Side-chain substitutions in a minibinder directed at ribosomal protein bS16

The target is the bacterial small ribosomal subunit protein bS16.

Target sequence: MAVKIRMRRMGSKKRPFYRIVVADSRSPRDGRFIQEIGYYNPLRSEQIKIDAEAALDWLSKGAQPSDTVRNLMQKQGIMKQFHEAKLAKKAK

Starting minibinder sequence: DPTLDRLRRKSDRTLSRAEAAVRELLANNTPENVELAYAAIDARVEVEIEILYASTYAESSIEEYEELISSMKSSLDYLGSVVEEKEAEQ

All structures and binding outcomes described here are computed predictions, and none has been measured.

The first candidate carries D42V, on binder helix 2. With this substitution, the binder is predicted to fall far short of the starting design, which remains the baseline. D42 forms salt bridges with target R9 and R29, and both hydrogen-bonds to and rests against target Y18. Valine can make none of these polar interactions, which may explain why the variant cannot be placed reliably on the target.

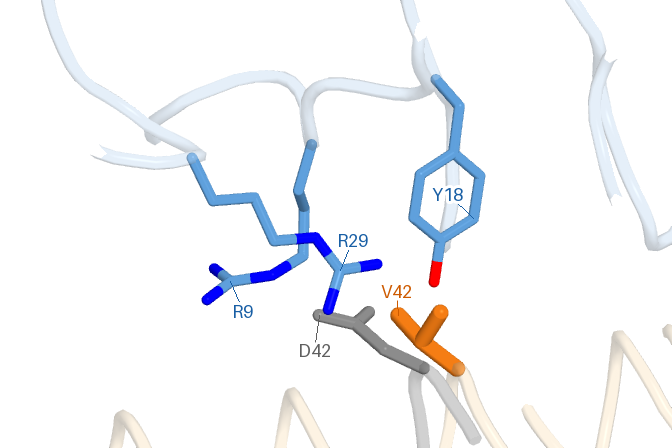
D42V overlaid on the baseline pose, with the old side chain in gray, the new one in orange and target R9, Y18 and R29 in blue. Only one of the repeated predictions is pictured each time, with dashes for its possible hydrogen bonds; the discussion ignores those that don't recur across predictions.

Relative to the baseline, Y53S on helix 2 makes the predicted interaction stronger. The tyrosine lies against target N71 and Q74 and hydrogen-bonds to Q74. Serine keeps the N71 contact and the hydrogen bond, while binder Y57 gains packing and a hydrogen bond with Q74, and binder E84 loses its packing against target K14. A smaller residue plausibly lets the helix settle more favorably here. Y53S is carried forward.

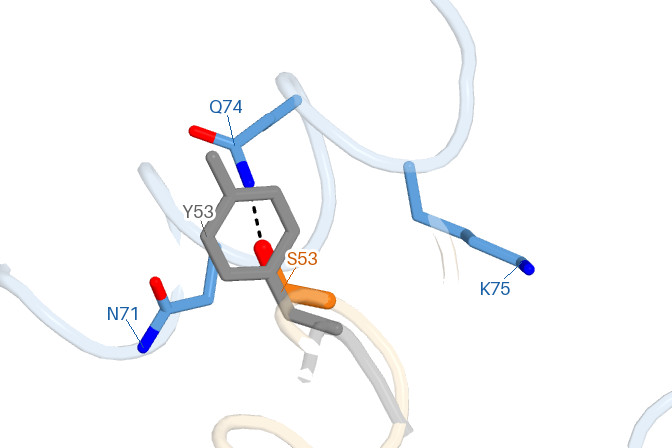
Y53S beside target N71, Q74 and K75.

The affinity of the A39D candidate is estimated to be lower than that of the baseline. A39, on helix 2, has no persistent target contact, and the aspartate variant yields no dependable pose, so the contacts do not explain the loss. Alanine stays.

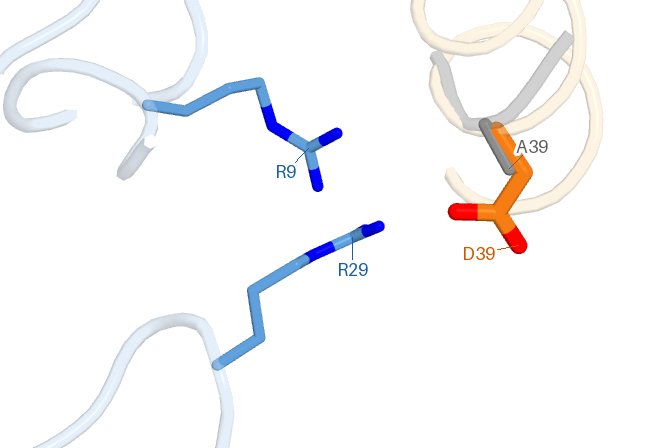
A39D overlaid on the baseline pose, with target R9 and R29.

The binder bearing E48Q, on helix 2, is expected to hold the target about as well as the baseline. E48 hydrogen-bonds to target Y40 and lies against P42, whereas glutamine only grazes Y40. The pose shifts, bringing binder Y38, I41 and I49 against target K14, L43 and M7, respectively. Meanwhile, binder E35 loses a salt bridge to target R9, and binder D42 loses its contacts with target Y18. These changes may offset one another, and E48 is retained.

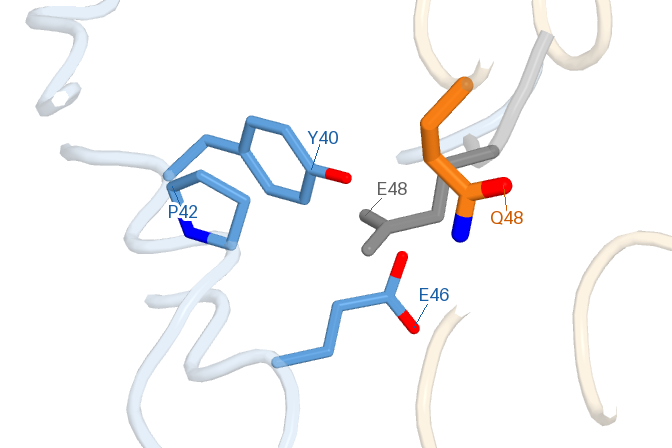
E48Q with target Y40, P42 and E46.

On a first reading of the prediction, E50Q seems neutral for binding. Glutamate and glutamine alike only brush target N71 from this helix 2 position, so the charge probably contributes little. The baseline is unchanged.

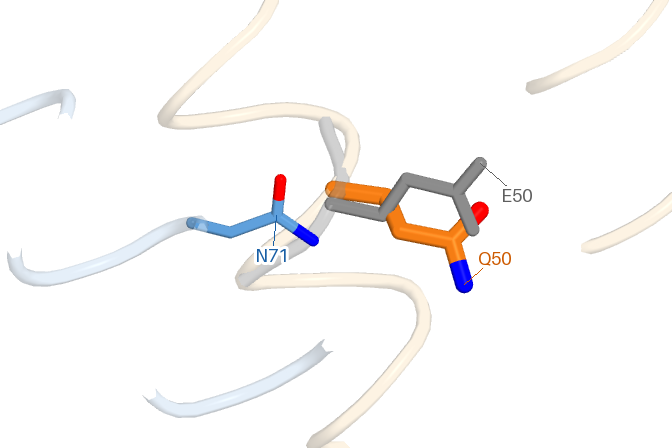
E50Q near target N71.

Benchmarked against the baseline, the E84D candidate ranks about equally for predicted binding and is not adopted. In the baseline, E84 on helix 3 forms a salt bridge with target R15. The shorter aspartate makes only marginal contact with target K13, suggesting that this particular bridge is dispensable.

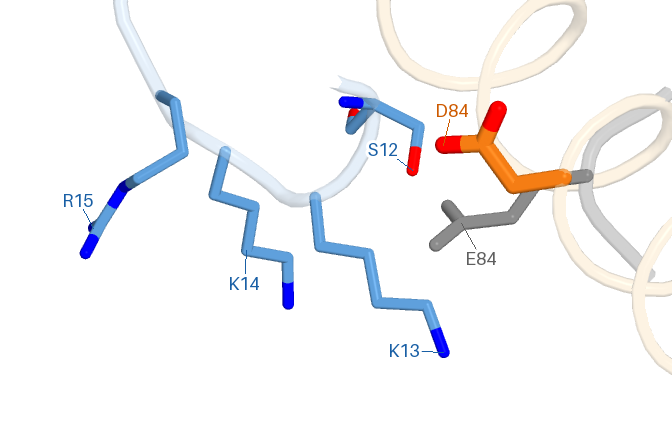
E84D with target S12, K13, K14 and R15.

As long as E84Q is included, the binder is predicted to underperform the baseline by a wide margin. Glutamine removes the charge that pairs with target R15, and no reliable pose emerges. Since aspartate is tolerated without that bridge, what seems to matter is a negative charge near the target's basic stretch of K13, K14 and R15. E84 is kept.

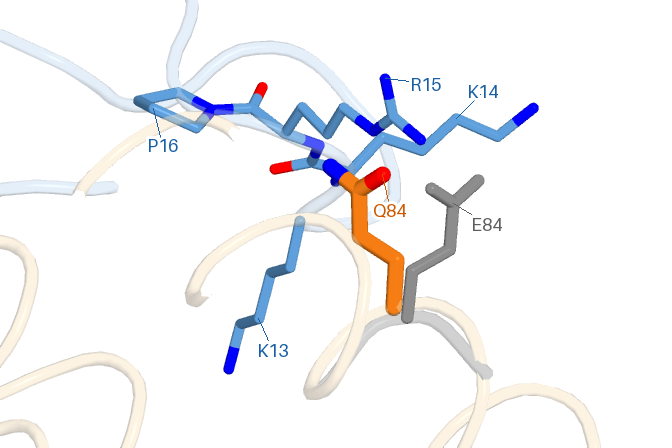
E84Q overlaid on the baseline pose, with target K13, K14, R15 and P16.

Relative to the baseline, V45E on helix 2 weakens the modelled interaction. Valine sits against target Y18 and P42. Glutamate keeps the Y18 contact and forms a salt bridge with target R29, but it loses P42 and the binder adopts a different pose. The new ion pair apparently does not make up for disturbing a nonpolar contact, and valine stays.

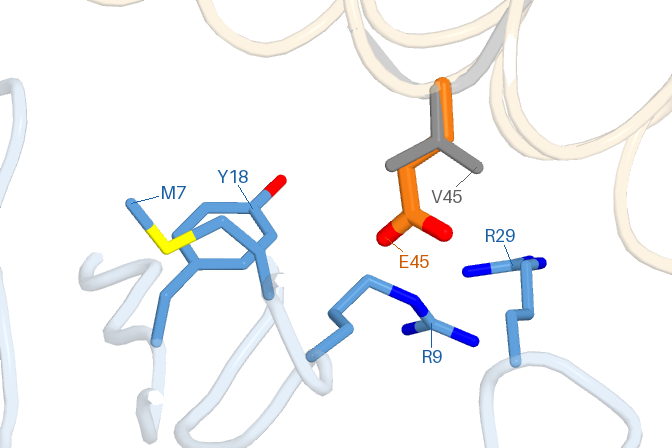
V45E with target M7, R9, Y18 and R29, the baseline binder overlaid on the new pose.

The affinity of the D77E candidate is estimated to be close to that of the baseline, which stands. D77, on helix 3, forms a salt bridge with target R15 and leans on target L43. Glutamate preserves only the L43 contact, so the bridge appears to add little.

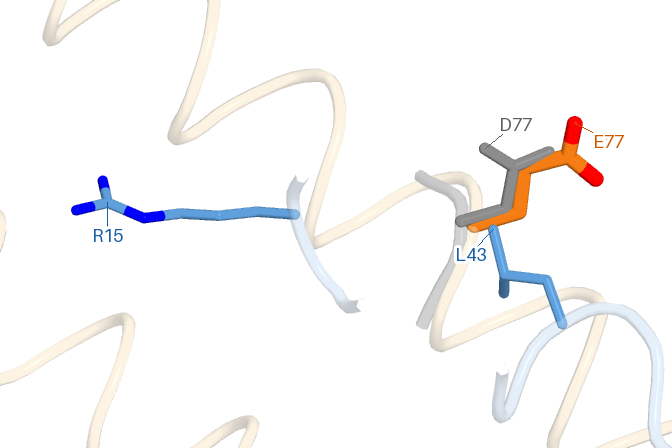
D77E with target R15 and L43.

The binder bearing T56E, on helix 2, is predicted to bind about as well as the baseline. Threonine scarcely reaches target K75, while glutamate forms a salt bridge with it. However, binder I49 loses contact with target N71, and binder S53 loses its hydrogen bond to target Q74. The trade seems even, and the substitution is not taken up.

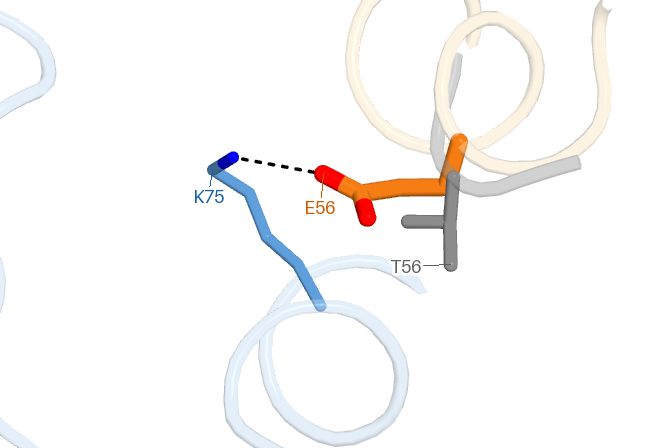
T56E beside target K75.

At first sight, E46A on helix 2 seems to help predicted binding. Glutamate lies against target T68 without forming a salt bridge or hydrogen bond, and alanine touches T68 only lightly. No new contact accounts for the gain. One possibility is that alanine avoids the cost of partly burying an unpaired charge. E46A joins Y53S in the baseline.

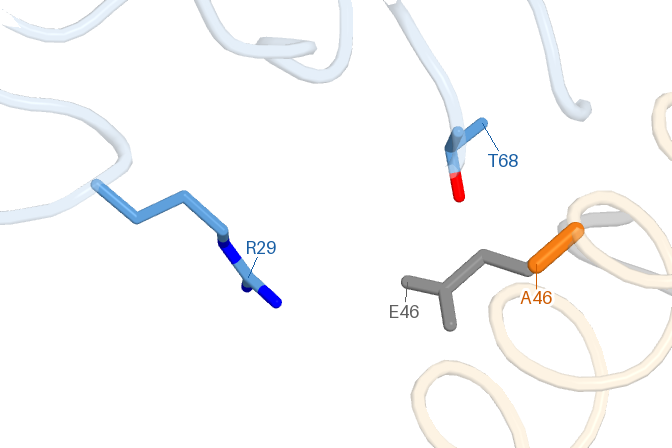
E46A with target R29 and T68.

Set against this baseline, the L52Q candidate ranks far lower for predicted binding. From helix 2, leucine nestles against target Y40, S45 and K75. Glutamine keeps the K75 contact but exchanges the rest of that packing for hydrogen bonds to Y40 and S45. An amide must give up bonds to water to enter an interface, so these are probably poor compensation for a hydrophobic fit. Leucine is retained.

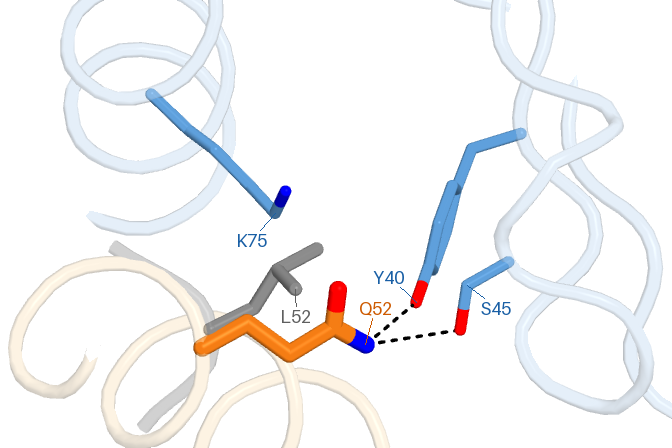
L52Q with target Y40, S45 and K75.

With S53Y, which restores the starting residue, the binder is expected to fall well below the baseline. Serine contacts target N71 and hydrogen-bonds to Q74, whereas tyrosine now presses against both without that bond. The starting tyrosine has the bond and still ranks below serine, so bulk is the likelier liability. Serine stays.

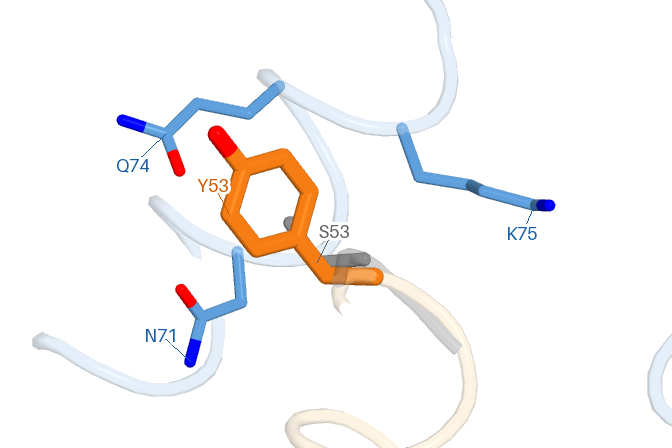
S53Y beside target N71, Q74 and K75.

Relative to the baseline, D77A makes the computed interaction neither appreciably stronger nor weaker, and it is not adopted. Alanine gives up the salt bridge to target R15 but still meets target L43. Together with D77E, this suggests that the position has no strict need for charge or length.

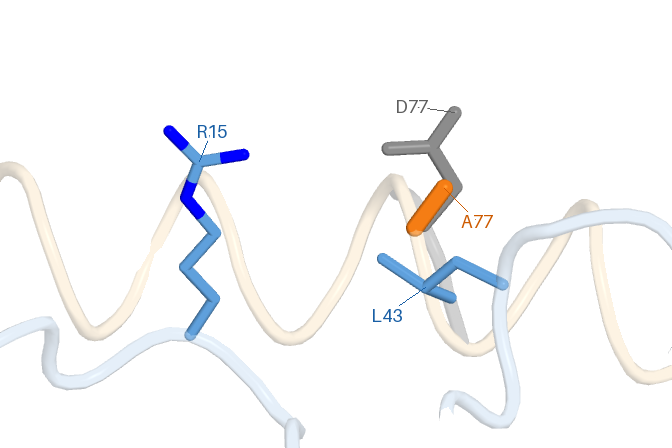
D77A with target R15 and L43.

The affinity of the E48D candidate is estimated to be much lower than that of the baseline. Glutamate reaches target Y40 and P42, but the aspartate variant has no trustworthy pose. Glutamine, tolerated in an earlier baseline, keeps the length without the charge, while aspartate does the opposite. Reach therefore appears more important than charge, and E48 remains.

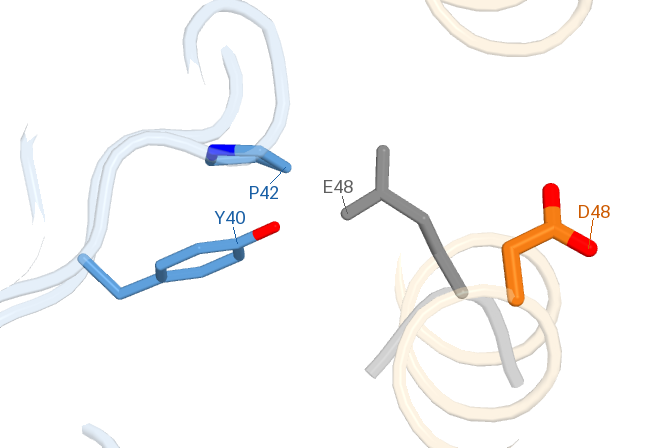
E48D overlaid on the baseline pose, with target Y40 and P42.

The binder bearing K73R, on helix 3, is predicted to hold the target less well than the baseline. Lysine engages a target loop, hydrogen-bonding to the P42 backbone and to S45 while lying along L43. Arginine preserves all of this and adds packing against S45, so the contacts leave the decline unexplained. Lysine is kept.

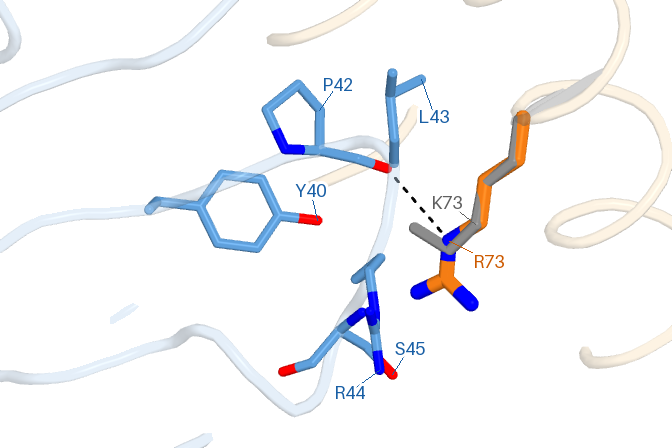
K73R with target Y40, P42, L43, R44 and S45.

A first look at G80F, on helix 3, suggests that it helps predicted binding. Glycine has no lasting contact with the target, whereas phenylalanine lies against target Y18 and P42. The ring plausibly enlarges the nonpolar patch that binder V45 already covers, and replacing glycine may also steady the helix. G80F is carried forward.

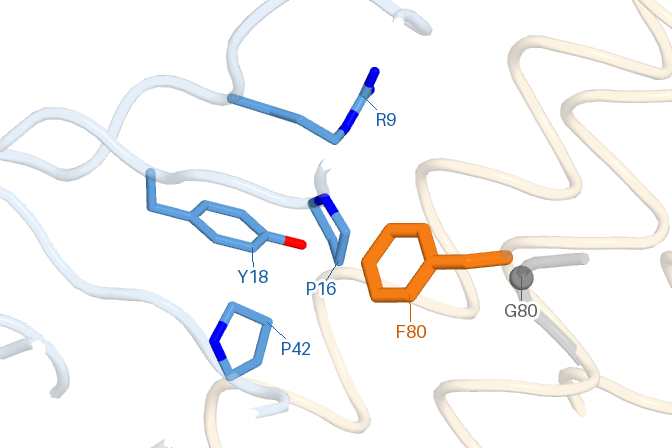
G80F with target R9, P16, Y18 and P42.

The best design overall combines E46A, Y53S and G80F. It ranks far above the starting design for predicted binding, and its interface is modelled with confidence.

Final sequence: DPTLDRLRRKSDRTLSRAEAAVRELLANNTPENVELAYAAIDARVAVEIEILSASTYAESSIEEYEELISSMKSSLDYLFSVVEEKEAEQ

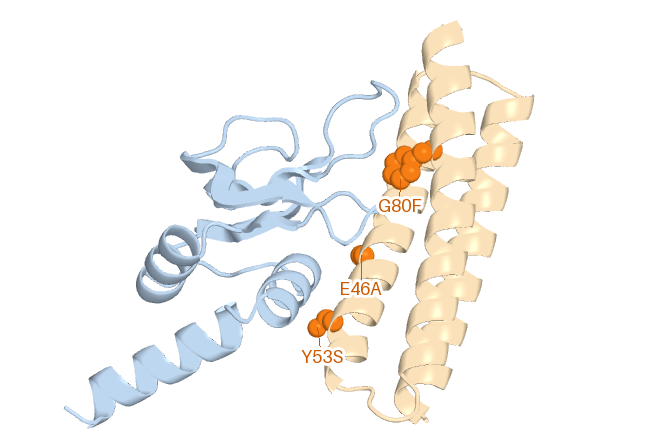
The final complex, with the target in pale blue, the binder in pale orange and the side chains that differ from the start as orange spheres.

Taken together, the predictions favor a hydrophobic center on binder helices 2 and 3. V45 and an aromatic F80 cover target Y18 and P42, I49 meets target Y40, T68, N71 and L72, and L52 rests against target S45 and K75. Small residues are preferred at binder positions 46 and 53, facing the target's helical T68, N71 and Q74, with binder Y57 also engaging Q74.

Around this center, the favored binder has an aspartate at 42 for target R9 and Y18, a side chain of glutamate's length at 48 for target Y40, and a lysine at 73 for the target loop from P42 to S45. An acidic residue is also preferred at binder position 84, although it is not among the final model's direct contacts. Binder positions 50, 56 and 77 tolerate the substitutions tried. The predictions argue against polar replacements for V45 or L52, tyrosine at 53, aspartate at 39 or 48, arginine at 73, and removal of the acid at 42 or 84.